The binder covers a patch of the YCII-related domain-containing protein from an uncultured Thermomicrobiales bacterium, where glutamate-bearing helices flank a nonpolar stretch of proline and alanine and a strand runs alongside.

Target sequence: MVLLMEARPSSRIGQDKEGVIGMALFAVVLEFSNDTERRGEVRPAHRQYLATLLEEGKLQQSGPFTDDTGALLIYDAADIAEVQEILSNDPYTPAGIIVGATIKEWNVVISRLEDKDKRP

The binder is an antibody Fv, which starts as: VH: EVQLVESGGGLVQPGGSLRLSCAASGYTFRDNHYHWVRQAPGKGLEWIGGIYPNIGLTIFSPKFKGRFTISADTSKNTAYLQMNSLRAEDTAVYYCARRVSGKPGWYWGQGTLVTVSS VL: DIQMTQSPSSLSASVGDRVTITCRASSSIDRLFLHWYQQKPGKAPKLLIYSGSRLQSGVPSRFSGSRSGTDFTLTISSLQPEDFATYYCQQDYSKYTFGQGTKVEIK

In silico complex, binder last:
């Protein structure tokens, strides 16, 4: 399993130096506070922010866990410092909704996209 | 009852360094967010940055990134502002502030004066 | 990022006057993320109004906040002697930004 966890290359040939260099995927698990009323109040702004990130190509997927304790977000970013900046600009952050965050750079080895790239 | 007490201000020469402390009491330190704001004499409020101990996040206004660092020691219920390469324009009252859970807005300490002068 | 512009920079008014202070964000933000502070000389700022229009506990009802388009307004319906202060708006939609302040002086 170690070989399946290789770091994403920072110098992909198809990624020009015009502002996209060494991009990687980051899995972020957020833990939410118990203040569900406050979270519901801020949620529209949070989702609007995520929609902006999605349009900019900085967010790949996002969704709350089914037990309502947090969310998973997959960011496309240059490094962990950019992920932290993305989190710092999220309306949930100043609102105190995020009570825990785990950030892991993620090397995607097995993916449905990889399956679609295979030729018959 | 919540109290924030800033300390560590004083007179410092240009190019010097100074560490400010914000001691917190009356609540669980790691469950709160702490911010530094400065105010030059006769001027407005300027947010420097903050720390979110529970998620390990430190954030900065773009103006201050690089010269100042923010840290916290949860065992001492204290947040810190480390200021390096100080200039005369850094002369100000430095406030620490805390976000109140459940409501927007900050509660502020009384401030500590930093004077940067030859 | 989001800049906050207050107007006027200062004003003079008499006790009993209606005073209006305006704050404009450089990007459209929900009133939820706009707050007003009062600061008296030599004192730390004090929260007056949060989320555009909600009064902080202990704040007199003569203070009110509203929104019209991209403008947020703090109104003091009948100015009192203790209201001489500088007033700041603050946004917390994306990080934090204060307006430059509005000084209210007695004529």
């Amino acid at each position: 399993m170690v070989l399946l966890m290789e770091a994403r290359p920072s110098s992909r040939i198809g990624q020009d130096k015009e502002g996209v260099i060494g991009m990687a995927l980051f899995a972020v698990v957020l833990e939410f506070s118990n203040d569900t009323e406050r979270r519901g109040e801020v949620r529209p702004a949070h989702r609007q922010y995520l929609a902006t990130l999605l349009e900019e190509g900085k967010l790949q997927q996002s969704g709350p866990f089914t037990d309502d304790t947090g969310a998973l977000l997959i960011y496309d970013a240059a490094d962990i410092a950019e992920v932290q900046e993305i989190l710092s600009n999220d309306p949930y952050t100043p609102a105190g909704i995020i009570v825990g965050a785990t950030i892991k750079e993620w090397n995607v080895v097995i993916s449905r996209l990889e399956d679609k790239d295979k030729r018959p | 009852e919540v109290q924030l007490v800033e300390s560590g201000g004083g007179l410092v020469q240009p190019g010097g360094s100074l560490r400010l402390s914000c001691a917190a009491s009356g609540y669980t330190f790691r469950d709160n967010h702490y911010h530094w704001v400065r105010q030059a004499p006769g001027k407005g409020l300027e947010w420097i940055g903050g720390i979110y101990p529970n998620i390990g996040l430190t954030i900065f206004s773009p103006k201050f990134k690089g010269r100042f660092t923010i840290s916290a020691d949860t065992s001492k219920n204290t947040a810190y502002l480390q200021m390096n390469s100080l200039r005369a324009e850094d002369t100000a009252v430095y406030y620490c502030a805390r976000r109140v859970s459940g409501k927007p807005g900050w509660y502020w300490g009384q401030g500590t004066l930093v004077t940067v002068s030859s | 990022d989001i800049q906050m512009t207050q107007s006027p920079s200062s004003l003079s008014a008499s006790v009993g006057d209606r005073v209006t202070i305006t704050c404009r964000a450089s990007s459209s933000i929900d009133r939820l993320f706009l707050h007003w502070y009062q600061q008296k000389p030599g004192k730390a700022p004090k929260l007056l109004i949060y989320s555009g229009s909600r009064l902080q506990s202990g704040v007199p009802s003569r203070f009110s906040g509203s929104r019209s388009g991209t403008d947020f307004t703090l109104t003091i319906s009948s100015l009192q002697p203790e209201d001489f202060a500088t007033y700041y708006c603050q946004q917390d939609y994306s990080k934090y930004t204060f307006g430059q302040g509005t000084k209210v002086e007695i004529k």

Numbering is sequential along each chain. Binder residues are marked HC (heavy chain) or LC (light chain), and unmarked residues belong to the target. All structures and outcomes here are computed predictions, untested by experiment. Each mutant is built on the best design so far, the parent, and compared with it.

For L to E at HC position 57 with P to N at HC position 104, predicted binding is far lower. In the parent, the leucine rests on target Q84 and the proline on target R38. The mutant cannot be placed reliably, so a need for nonpolar side chains here is only an inference.

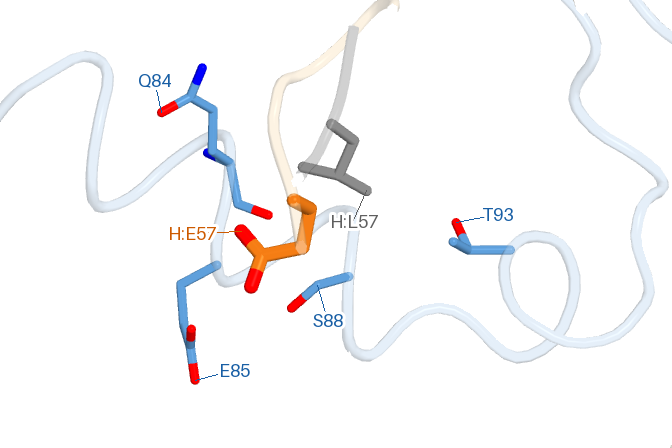
L to E at HC position 57 is shown near Q84 and S88, with the old side chain gray, the new one orange and target residues blue. These views use one predicted model apiece and draw its polar contacts as dashes; the discussion ignores those that don't recur across predictions.

Changing R to Q at HC position 99 and D to A at LC position 92 tightens the modelled hold. The arginine hydrogen-bonds to the backbone of P94 and A95, and glutamine keeps the P94 bond. LC position 92 only grazes P94 either way. Removing two charges beside this nonpolar stretch may help. This mutant becomes the parent.

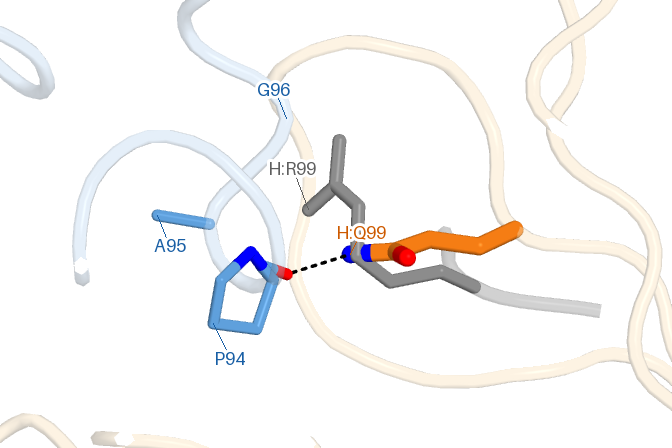
R to Q at HC position 99 is shown with P94, A95 and G96.

Per the model, Y to T at HC position 52 with Y to A at LC position 96 probably lowers affinity greatly. The tyrosines lie against T93 and P94 respectively, each hydrogen-bonding to its partner's backbone. Threonine merely brushes I98 and V99, and alanine makes no lasting contact. Both seem too short, and new contacts elsewhere do not compensate.

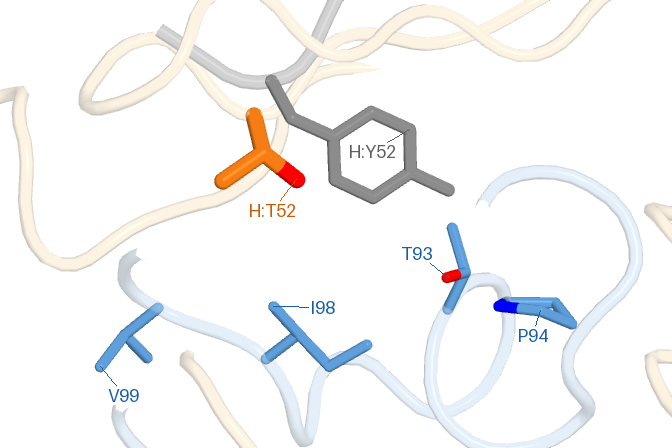
Y to T at HC position 52 is shown with T93, I98 and V99.

In this model, I to R at HC position 59 with Y to V at LC position 93 appears to leave the binder far worse at binding. The parent's isoleucine sits on S88, and its tyrosine covers A45 and P91. No dependable arrangement emerges for the mutant, so contacts cannot establish the cause.

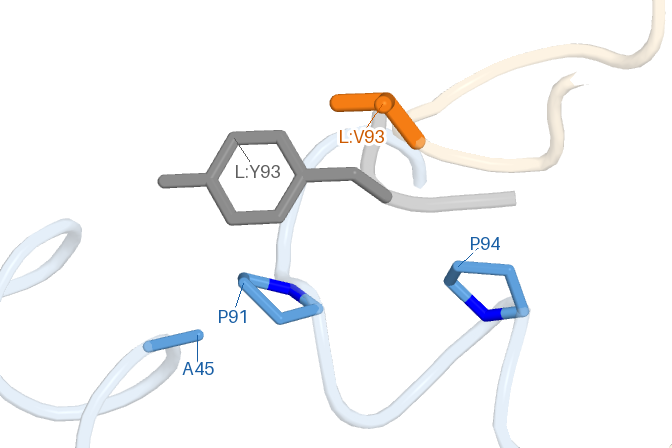
Y to V at LC position 93 is shown with A45, P91 and P94.

The expected effect on affinity of I to Q at HC position 59 with K to S at LC position 95 is strongly detrimental. Glutamine preserves the isoleucine's contact with S88, but serine loses the lysine's packing there and its salt bridge to E85. Another bridge, from HC K65 to E85, disappears, as do LC hydrogen bonds to N89 and P94. Lost charge pairing plausibly contributes.

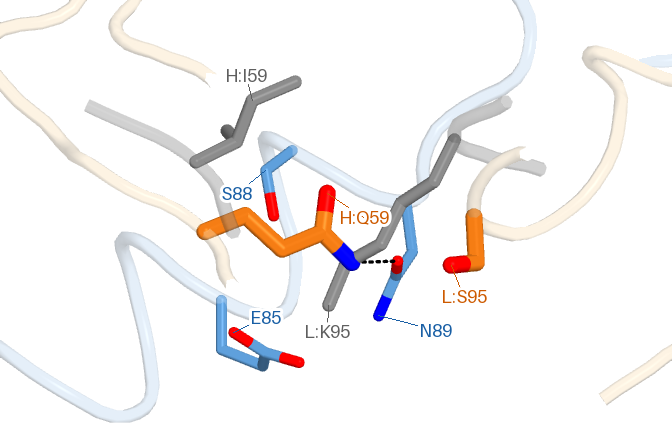
K to S at LC position 95 and I to Q at HC position 59 are shown with E85, S88 and N89.

For K to S at HC position 103 with G to I at HC position 105, predicted binding is higher. The lysine skims D35 and A95, whereas serine skims R38 and A95. Neither residue at HC position 105 steadily meets the target, so the contacts leave the gain unexplained. Both edits are carried forward.

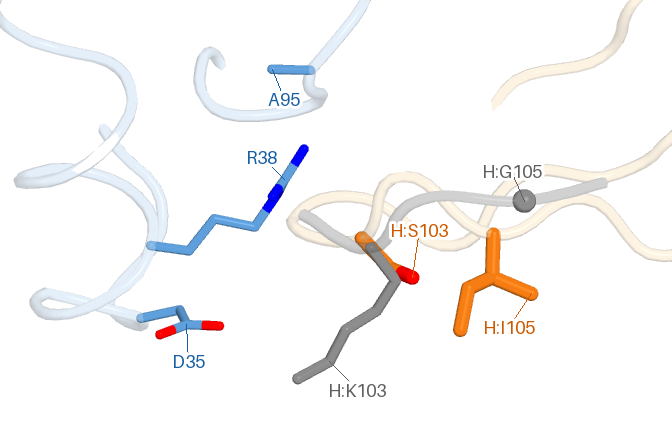
K to S at HC position 103 and G to I at HC position 105 are shown with D35, R38 and A95.

Changing Y to L at HC position 52 and L to D at HC position 57 makes the modelled hold far looser. The new leucine settles on V99, giving up the tyrosine's packing and hydrogen bond at T93. Aspartate scarcely reaches Q84, where the old leucine rests. Either the missing ring or the short, charged side chain could be responsible.

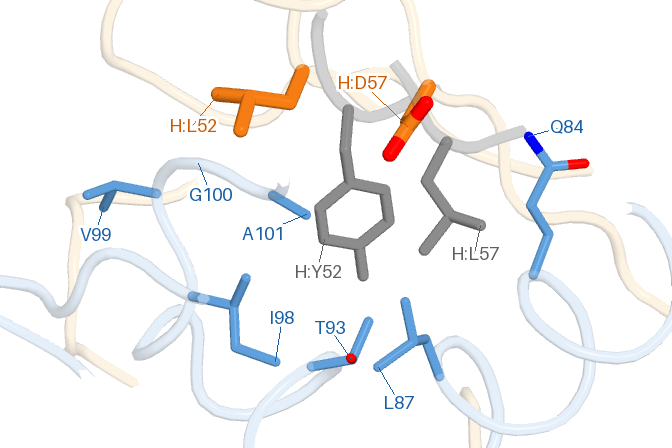
Y to L at HC position 52 and L to D at HC position 57 are shown with Q84, T93 and V99.

Per the model, L to M at HC position 57 with S to P at HC position 101 probably leaves affinity about the same. Methionine keeps the Q84 contact and adds L87, while proline, like serine, only grazes G96 and V99. HC I55 loses its packing on I98. A flexible nonpolar replacement seems tolerable at HC position 57, but the parent is retained.

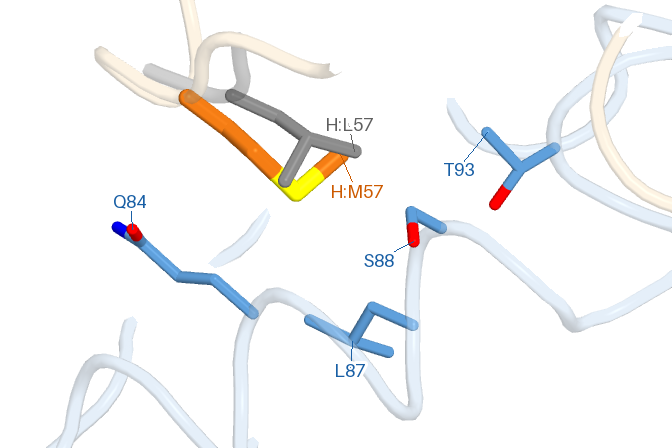
L to M at HC position 57 is shown with Q84 and L87.

In this model, L to F at LC position 32 with A to Y at LC position 92 appears to improve binding. Phenylalanine leans on E41 as leucine does. Tyrosine lies across P94 and A95, where alanine hardly reaches P94, suggesting better coverage of the nonpolar stretch. Elsewhere, HC L57 gains packing on S88 and LC Y93 loses it on P91. This mutant becomes the parent.

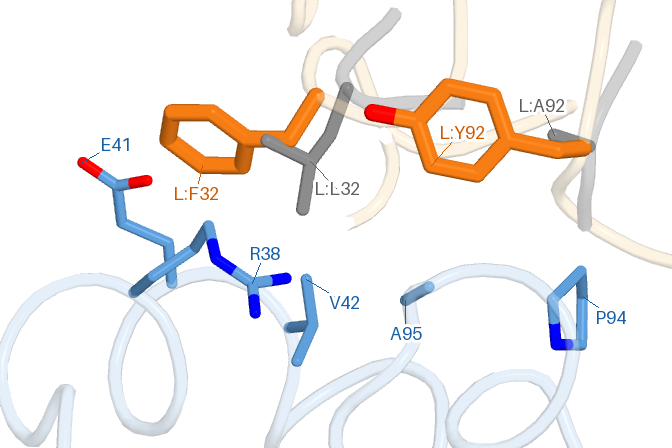
A to Y at LC position 92 and L to F at LC position 32 are shown with E41, P94 and A95.

The expected effect on affinity of F to Y at LC position 32 with Y to E at LC position 96 is strongly detrimental. The ring at LC position 32 shifts from E41 to R38, V42 and A95. Glutamate keeps neither the packing nor the backbone hydrogen bond of LC Y96 at P94. The earlier alanine also loses these, which suggests that they matter.

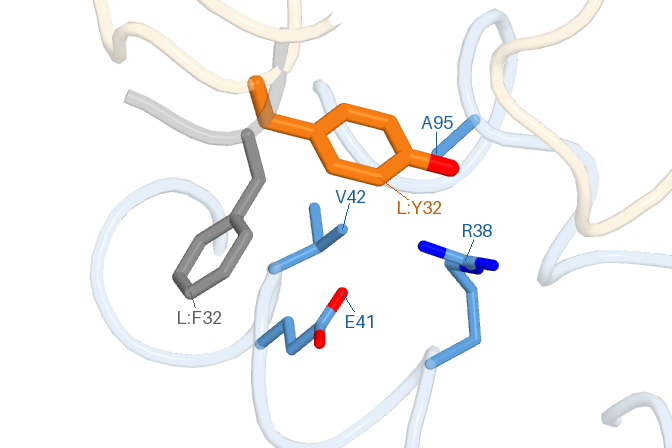
F to Y at LC position 32 is shown with R38, E41, V42 and A95.

For S to K at HC position 103 with F to L at LC position 32, predicted binding is lower. Both edits restore starting residues. Lysine replaces the serine's glancing contacts with a salt bridge to D35, and leucine still meets E41. The cost may lie elsewhere, as HC L57 loses packing on L87 and S88, and HC P104 on A95.

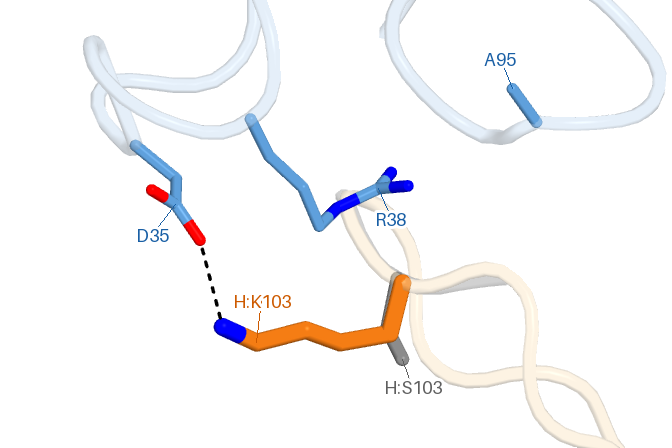
S to K at HC position 103 is shown with D35, R38 and A95.

Changing L to Y at HC position 57 and S to Y at LC position 94 greatly loosens the modelled hold. The HC tyrosine retains Q84, L87 and S88 and adds packing and a hydrogen bond at T93. The LC tyrosine presses on N89, which serine only brushes. These richer contacts do not explain the decline.

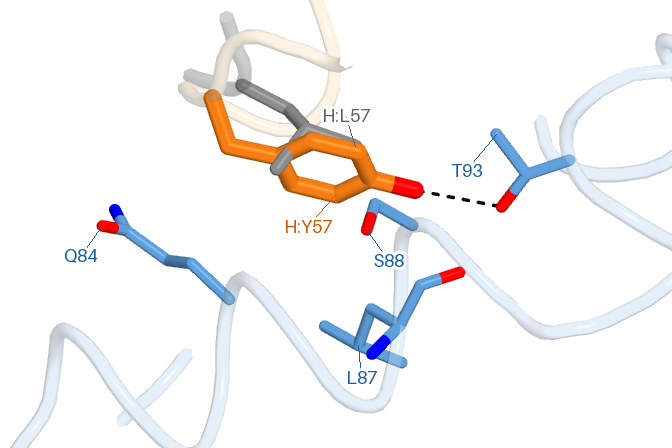
L to Y at HC position 57 is shown with Q84, L87, S88 and T93.

Per the model, P to A at HC position 104 with S to E at LC position 94 probably lowers affinity. Alanine keeps the proline's packing on A95 but not on R38. Glutamate, like serine, hardly engages N89. The lost packing, or added negative charge near an acidic helix, may be the reason.

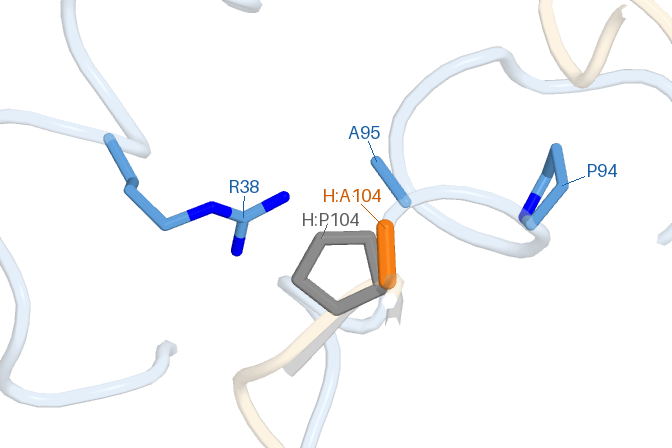
P to A at HC position 104 is shown with R38, P94 and A95.

In this model, Y to E at HC position 52 with N to H at HC position 54 appears to weaken binding. Glutamate abandons the tyrosine's seat on T93 and just skims I98. Histidine stays near V99 but lacks the asparagine's hydrogen bond to its backbone. HC I55 and HC L57 also shed some packing, suggesting that the whole loop fits less well.

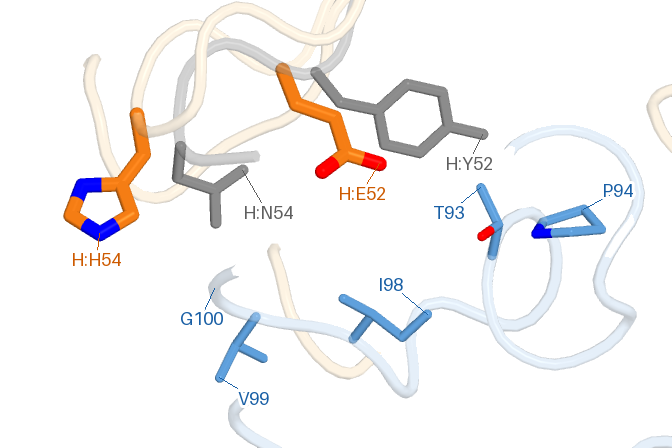
N to H at HC position 54 and Y to E at HC position 52 are shown with T93, I98 and V99.

The expected effect on affinity of S to V at HC position 103 with Y to G at LC position 92 is strongly detrimental. Valine, like serine, makes only faint contact. Glycine has no side chain to replace the tyrosine over P94 and A95, and uncovering them is the likelier cause.

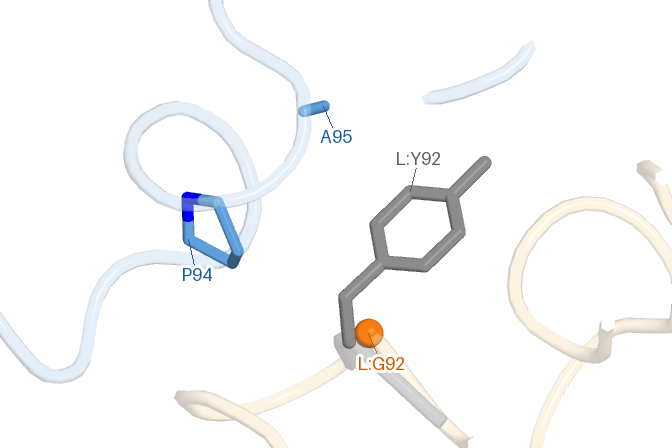
Y to G at LC position 92 is shown with P94 and A95.

For Q to S at HC position 99 with F to R at LC position 32, predicted binding is far lower. Arginine keeps the phenylalanine's contact with E41 and adds a hydrogen bond to its backbone. Serine, presumably too short, loses the glutamine's bond to the P94 backbone, although either edit could carry the cost.

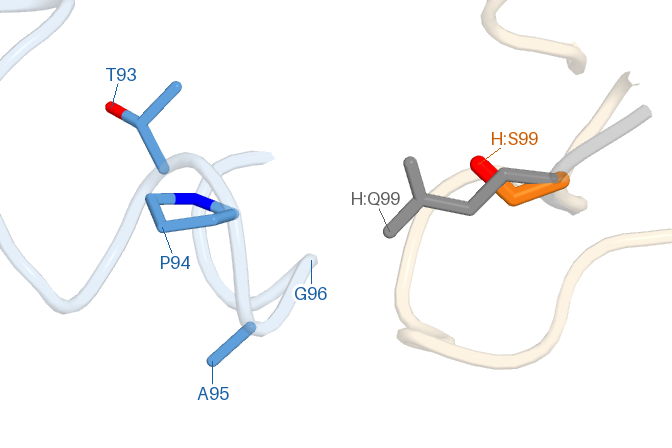
Q to S at HC position 99 is shown with T93, P94 and A95.

The best design overall, predicted to bind far better than the start, carries HC Q99, HC S103, HC I105, LC F32 and LC Y92. Its sequence is: VH: EVQLVESGGGLVQPGGSLRLSCAASGYTFRDNHYHWVRQAPGKGLEWIGGIYPNIGLTIFSPKFKGRFTISADTSKNTAYLQMNSLRAEDTAVYYCARQVSGSPIWYWGQGTLVTVSS VL: DIQMTQSPSSLSASVGDRVTITCRASSSIDRFFLHWYQQKPGKAPKLLIYSGSRLQSGVPSRFSGSRSGTDFTLTISSLQPEDFATYYCQQYYSKYTFGQGTKVEIK

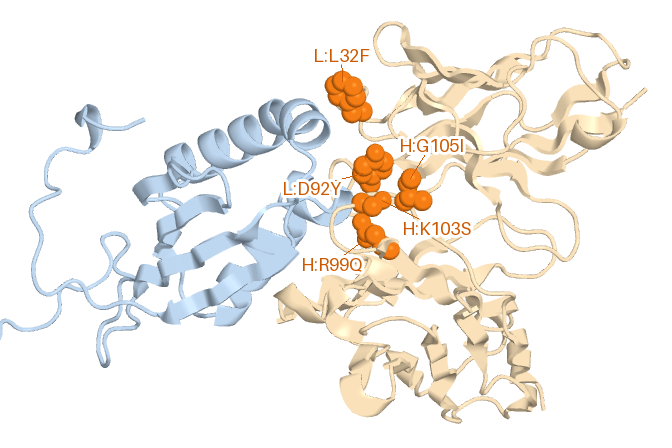
The final complex is shown with the target pale blue, the binder pale orange and side chains that differ from the start as orange spheres.

The predictions favor a binder that covers target T93, P94 and A95 with uncharged side chains able to pack or reach the backbone: tyrosines at HC position 52 and LC positions 92 and 96, and glutamine at HC position 99. Around this center, they favor leucine or methionine at HC position 57 against Q84 and L87, HC N54 at the V99 backbone, HC P104 on R38, LC F32 on E41, LC Y93 on A45, and the positive LC K95 opposite E85. They disfavor shrinking the central side chains, placing acids at HC positions 52 and 57 or LC positions 94 and 96, and adding rings at HC position 57 and LC position 94 together. Because the edits come in pairs, each preference at a single position remains an inference.